# Reading a minibinder interface on CutA

The surface this binder covers on CutA, a divalent-cation tolerance protein from Sphingomonadaceae, centers on a helix with small hydrophobic side chains flanked by glutamates and an arginine. Beside it lie the end of another helix, the loop that follows it, and part of a β-sheet.

Target sequence: MSDIALLQTTFGTAEEAEAVARVLVEEGLAACVNVMASCTSIFHWKDAVQTEVETPVLFKTSMARALALRDRLIELHSYDLPMIELWPAAATEDGARWIEETLAR

Starting minibinder, 84 residues: SKRAELERVIRMMRIAIRILRNPESGKRKIKNPKALARLGRAILRLFRDLGIDDSDMSREERRVVREFFRAYREFLRRERRRRR

Predicted structure:
Amino acid sequence: MSDIALLQTTFGTAEEAEAVARVLVEEGLAACVNVMASCTSIFHWKDAVQTEVETPVLFKTSMARALALRDRLIELHSYDLPMIELWPAAATEDGARWIEETLAR
Amino acid sequence: SKRAELERVIRMMRIAIRILRNPESGKRKIKNPKALARLGRAILRLFRDLGIDDSDMSREERRVVREFFRAYREFLRRERRRRR
């Protein structure tokens, strides 16, 4: 097993999610991105519980590019305070190799 | 290939046109217009780096590029006015 990096966030629309994901793949910062079906987000904001529909996105990249991906995602994300989670994950040797080869293109 | 890269950039432009022309669609947390400007700039940079001439694009591709530039310029103009 070799580590890859996973990064997760949500966007307000599927259109924004797809546009940002495509840019991050084209810039060589993410090898693969899953733009998921919408979710219901429930959270405190400005003294009330809010309910919003959001589009979750999972980015897959190398450990080496994880922080650059995070920083670029912060630049491109339209929220004032996007929640972004980053963690290492064990991948198969073939999966990790595919990630590395994809990013080296 | 340059053809495949162009097709990917054109697709990004088609999506971005809708976002730039209606940045307030749906209920949202406060949007950061600087992030939308950065997204448009990233797509412009990807297009410019291709080095593609008008003669290398189809009529439909040229239309999308022109529409993207117009939408992005209008977005930036609106943002400058809001900051005054």

The binder's first helix runs along the target from Glu15 to Glu26. Its second helix meets the same stretch as well as target Glu75 and Leu76, and the loop between the two reaches target Phe43 and Ser78 through Asp80.

All structures and binding outcomes here are computed, and none has been checked by experiment. Each design is made from the parent, meaning the best sequence up to that point, and is compared with it.

## The first helix and its neighbors

The first design is I15M+A42R. In the parent, Ile15 on the first helix rests against target Glu15, Glu18 and Ala19, while Ala42 on the second only grazes target Val23, Glu27 and Arg72. The result is expected to be a much weaker binder, and the model cannot place it reliably on CutA. Either longer side chain could crowd the interface, but their effects cannot be separated here.

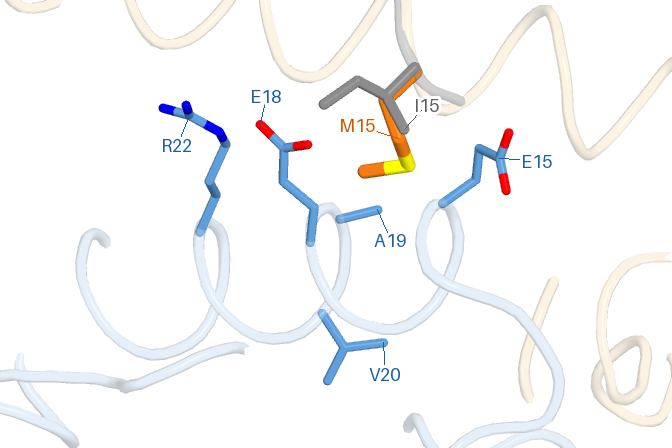
I15M, with the variant laid onto the parent's pose, showing the old side chain in gray, the new one in orange, and target Glu15, Glu18, Ala19, Val20 and Arg22 in blue. Dashes in these pictures mark polar contacts in a single prediction; the text counts only contacts that most of the models share.

S25I changes a binder loop serine that brushes target Thr13. Predicted binding stays about the same, so the parent is kept. The isoleucine sits more fully against Thr13, but binder Lys29 loses its contact with target Tyr79, and the two changes may cancel.

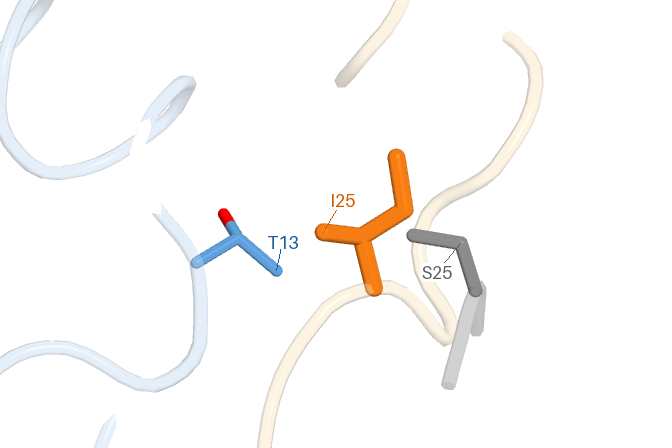
S25I beside target Thr13.

R11M replaces a first-helix arginine that forms a salt bridge with target Glu18 while lying against the positively charged target Arg22. This design is expected to be neither a stronger nor a weaker binder, and it is set aside. Methionine keeps the Arg22 contact. Removing the charge plausibly gives up an attraction and a repulsion of similar worth.

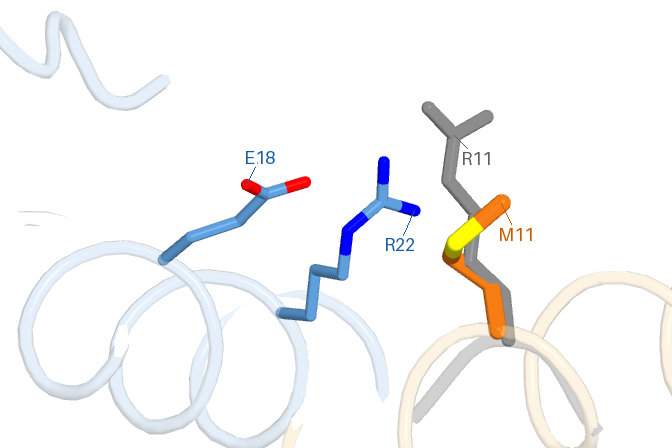
R11M with target Glu18 and Arg22.

On the second helix, L46H alters a leucine that leans on target Glu26. A far weaker binder is expected, with no dependable bound arrangement. Leucine can cover the hydrocarbon stem of a glutamate, and histidine's flat, more polar ring probably fits that surface poorly.

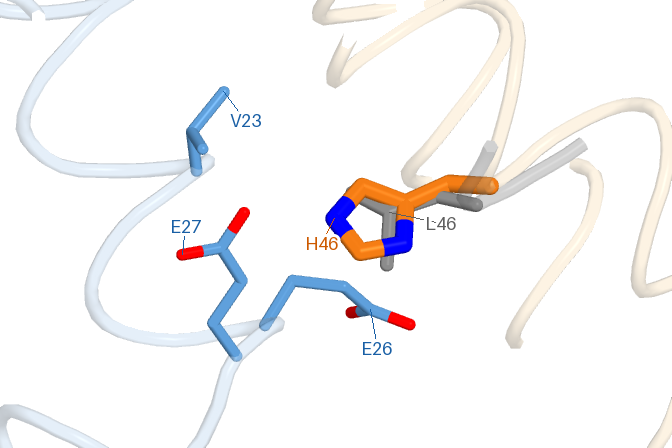
L46H near target Val23, Glu26 and Glu27.

## The loop and the helices on either side

R28Q changes a binder loop arginine that has no lasting contact with CutA. The design is expected to be a stronger binder and becomes the parent. Gln28 settles against target Gln50 in the sheet, and the neighboring binder Lys27 gains a salt bridge to target Glu52. A shorter, neutral side chain may let this part of the loop lie closer to the strands.

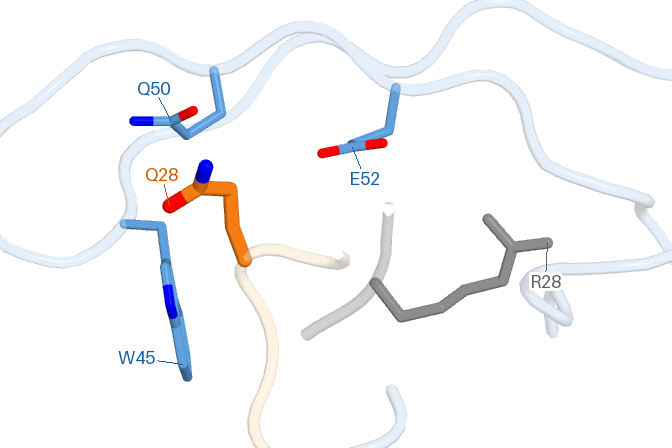
R28Q, with the old binder laid onto the new pose, near target Trp45, Gln50 and Glu52.

I15N returns to the binder isoleucine that covers target Ala19 between Glu15 and Glu18. The prediction is a much weaker binder whose position on the target is uncertain. This time the substitution stands alone, so position 15 itself is implicated. Burying an amide against a methyl group likely costs hydrogen bonds to water without replacing them.

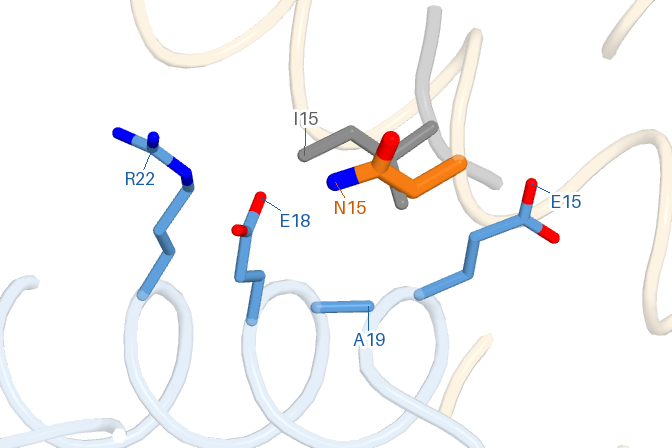
I15N among target Glu15, Glu18, Ala19 and Arg22.

N32R+L46V pairs a loop substitution with one on the second helix. Binder Asn32 lies against target Ser78, their backbones joined by a hydrogen bond, and binder Leu46 contacts target Glu26. Together the substitutions are expected to give a far weaker binder, and no trustworthy complex emerges. Arginine may be too bulky for the loop, or valine too short and too poor a helix former to replace leucine.

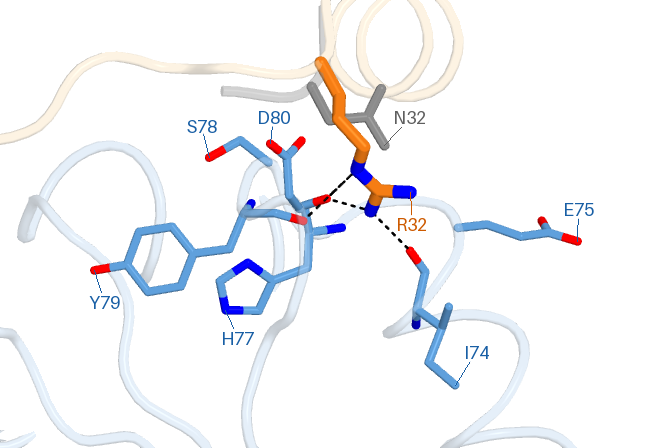
N32R beside target Ile74, Glu75 and His77 through Asp80.

N32G alone removes the side chain from that same partner of target Ser78. Here a weaker binder is expected. Gly32 makes a backbone hydrogen bond to target Asp80 instead, and the binder shifts: its Arg11 and Met12 slip off target Arg22, while its Arg8 moves onto it. Glycine's flexibility may loosen a loop that helps position the first helix.

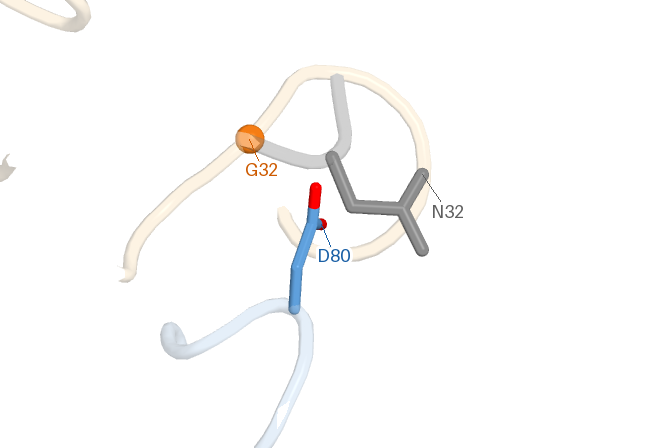
N32G and target Asp80, with the old binder laid onto the new pose.

## The charged rim and the helical face

R8E reverses the charge of a first-helix arginine that pairs with target Glu26. The expectation is a weaker binder. Glu8 finds a salt bridge with target Arg22, but it also sits near the negative Glu26, and the bridges from binder Arg11 to target Glu18 and binder Lys27 to target Glu52 disappear. One new ion pair apparently does not pay for adding an acid to this acidic neighborhood.

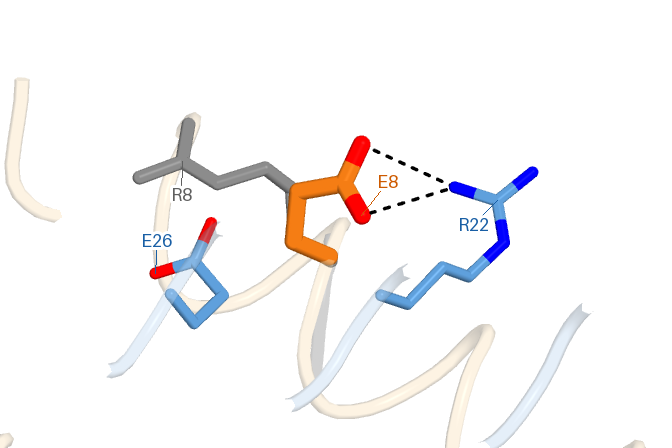
R8E with target Arg22 and Glu26.

K27E+R77E also reverses charges. In the binder loop, Lys27 forms a salt bridge with target Glu52 and a hydrogen bond to the backbone of target Val53, while Arg77 on the binder's third helix has no regular partner on CutA. This design is expected to be a weaker binder. Neither glutamate engages the target, and binder Arg45 loses a salt bridge to target Glu27. The lost Lys27 contacts are a natural suspect, though the more negative overall charge could also matter.

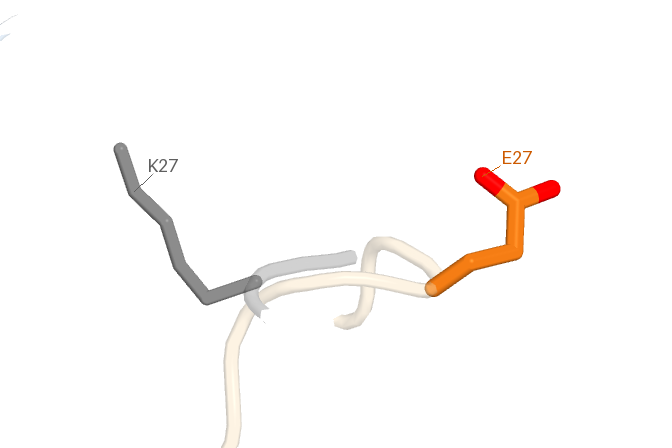
K27E, with the old binder laid onto the new pose and no target residue near enough to draw.

I19K substitutes a first-helix isoleucine that lies across target Glu15 and Glu16. It yields what is expected to be a much weaker binder, without a credible docked position. Lysine looks complementary to two glutamates, but the site probably needs a compact hydrophobic group against their carbon stems, and a partly buried charge would be costly.

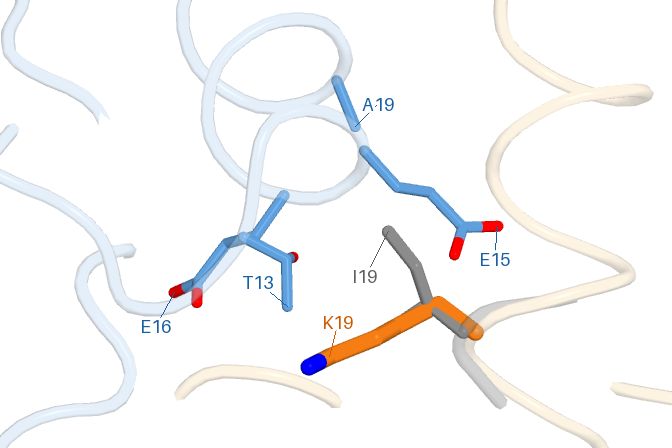
I19K near target Thr13, Glu15, Glu16 and Ala19.

I43W enlarges a second-helix residue that touches target Val23. A much weaker binder is predicted, and the model settles on no clear binding mode. Both side chains are hydrophobic, so size is the likely problem, with the indole ring holding the helices apart.

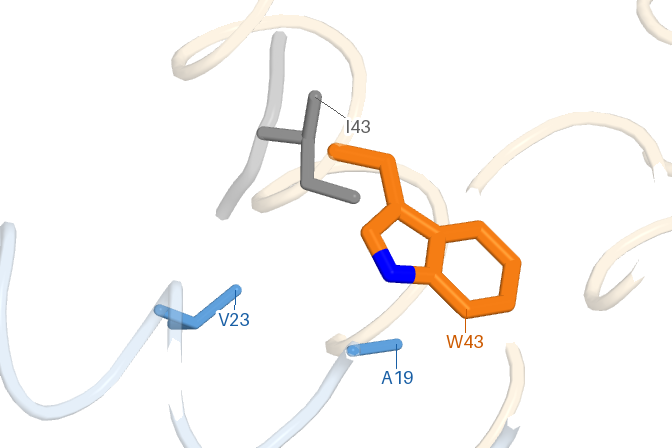
I43W with target Ala19 and Val23.

R8N revisits the binder arginine bridged to target Glu26. The design is expected to bind about as well as the parent and is not carried forward. Asn8 hydrogen-bonds to both target Arg22 and Glu26, although binder Lys27 and Arg45 lose their salt bridges and binder Ile43 leaves target Val23. Taken with R8E, this suggests that position 8 accepts a neutral polar group more readily than an acid.

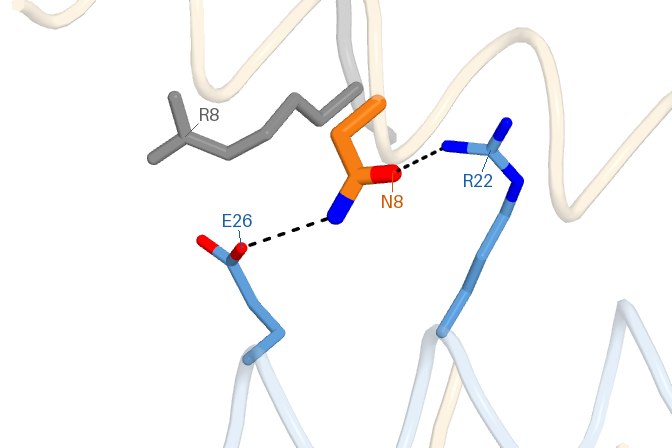
R8N with target Arg22 and Glu26.

M12I changes a first-helix methionine that spreads over target Arg22, Val23 and Glu26. A stronger binder is expected, and M12I joins R28Q in the parent. Ile12 keeps Arg22 and Val23, while binder Arg8 now rests against Glu26. The less flexible isoleucine may cost less to fix in place. The contacts alone do not explain the gain, since binder Lys27, Leu39 and Ile43 lose touch with target Glu52, Ala19 and Val23, respectively.

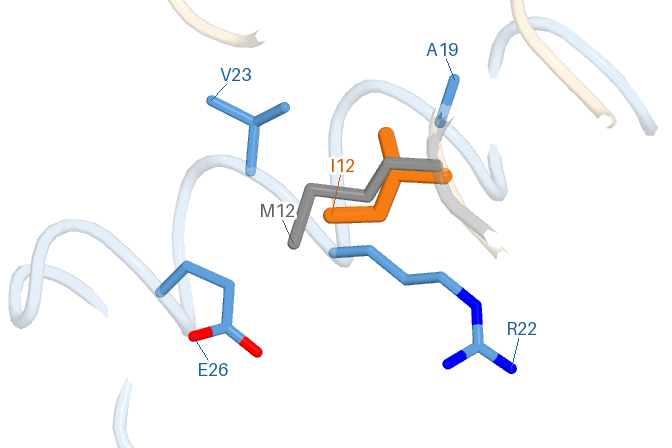
M12I among target Ala19, Arg22, Val23 and Glu26.

## Around the loop and the second helix

E5R+N22K changes two binder residues, Glu5 on the first helix and Asn22 in the loop, neither of which consistently touches CutA. The pair is expected to make a stronger binder, and both substitutions enter the parent. Lys22 forms a salt bridge with target Glu15, while Arg5 remains unpartnered. The bridge is the visible explanation, but both make the binder more positive against an acidic surface, so neither can take sole credit.

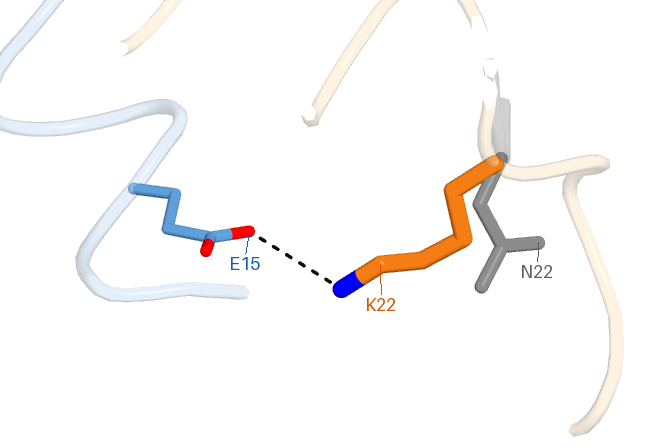
N22K beside target Glu15.

In K31R+V65A, the binder's loop lysine skims target Ser78 and Asp80, and its third-helix valine makes no persistent contact with the target. An equally good binder is expected, more or less, so the parent stays. Arg31 only brushes Ser78, and Ala65 remains out of contact. Binder Leu36 gains a contact with target Ser78, while binder Lys27 loses a hydrogen bond to the backbone of target Gly12. Both substitutions seem too peripheral to matter much.

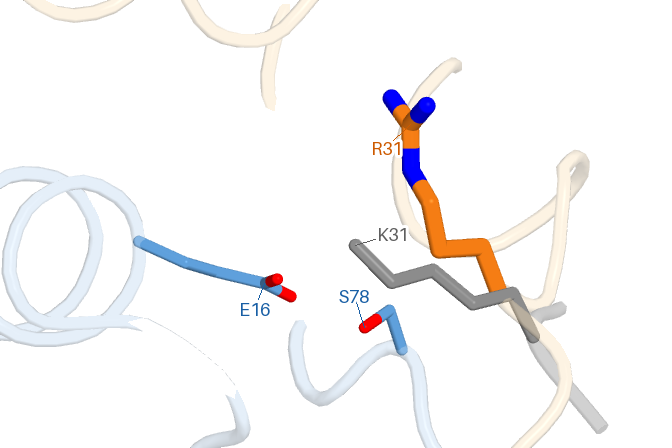
K31R near target Glu16 and Ser78.

A35L+R38Y alters the second helix, where binder Ala35 sits on target Leu76 and binder Arg38 lies along target Glu75, hydrogen-bonding to its backbone. This is expected to be a far weaker binder. Leu35 meets target His77 and Ser78 instead, and Tyr38 makes only glancing contact with Glu75 and Leu76. Binder Arg11 also loses its salt bridge, and binder Lys27 and Gln28 their hydrogen bonds to target Gly12 and Gln50. Extra bulk at 35, the missing hydrogen bond at 38, or both may unseat the binder.

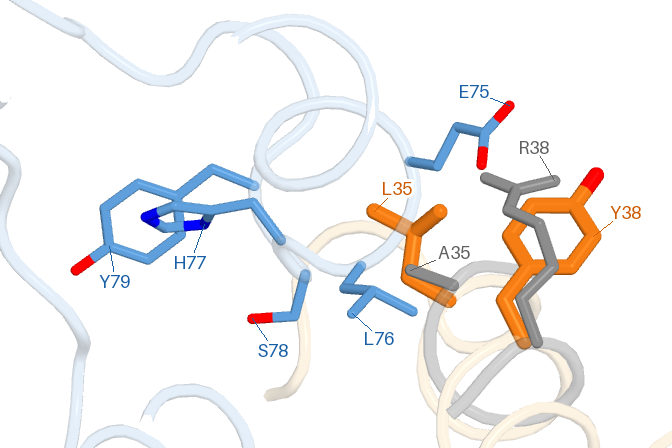
A35L+R38Y beside target Glu75 through Tyr79.

I30K+A42D changes two light contacts: binder Ile30 in the loop, near target Ser78 and Tyr79, and binder Ala42, near target Val23, Glu27 and Arg72. The model points to a weaker binder. Lys30 makes a backbone-to-backbone hydrogen bond with target Asp80, and Asp42 pairs with Arg72 but sits close to the negative Glu27. Meanwhile, binder Lys27 loses its bond to target Gly12, and binder Gln28 leaves target Gln50. Repulsion at 42 or a disturbed loop may outweigh the new bonds.

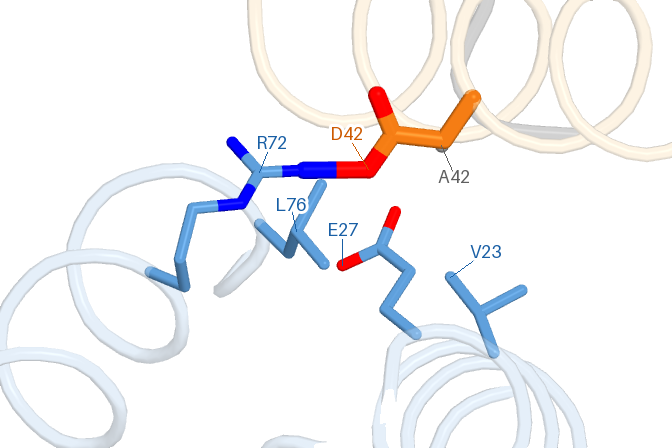
A42D among target Val23, Glu27, Arg72 and Leu76.

## The assembled interface

The best design overall carries E5R+M12I+N22K+R28Q. It is expected to be a much stronger binder than the starting sequence, and its interface is modelled with confidence.

Final sequence: SKRARLERVIRIMRIAIRILRKPESGKQKIKNPKALARLGRAILRLFRDLGIDDSDMSREERRVVREFFRAYREFLRRERRRRR

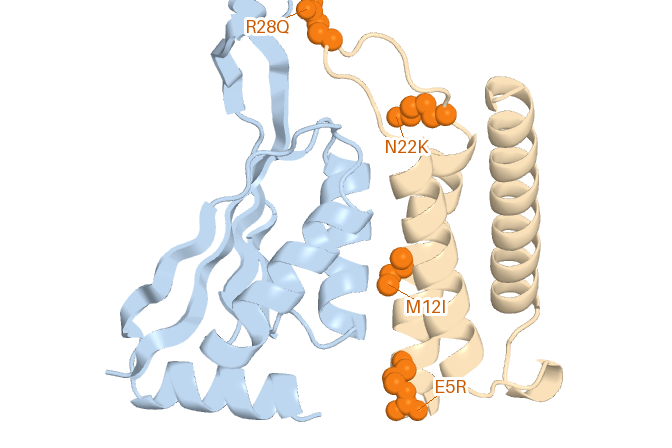
The whole final complex, with CutA in pale blue, the binder in pale orange, and the side chains of E5R+M12I+N22K+R28Q as orange spheres.

## What CutA wants from a binder

The predictions favor a center of medium-sized aliphatic side chains. Binder Ile12, Ile15, Ile19, Leu39 and Leu46 cover the target helix around Ala19, Val20 and Val23, including the stems of its charged residues. Around that center they favor positive partners for the target's glutamates: binder Arg8 for Glu26, Arg11 for Glu18, and Arg18 and Lys22 for Glu15. This rim has some latitude, since asparagine at 8 or methionine at 11 leaves predicted binding about level.

Toward the sheet, the favored binder loop has Gln28 against target Trp45 and Gln50, with Lys27 reaching target Gly12 and Lys29 reaching target Phe43, Glu54 and Tyr79. Binder Asn32 is best kept against target Ser78. The small Ala35 and hydrogen-bonding Arg38, which were only changed together, are best kept opposite target Leu76 and Glu75.

The predictions disfavor polar or charged groups at binder positions 15, 19 and 46, a large ring at 43, glycine at 32 and an acid at 8. Acids at 27 and 42 are also suspect, though they appear only in paired substitutions. On this surface, a new salt bridge looks most useful at the edge, where it leaves the hydrophobic center and the loop contacts in place.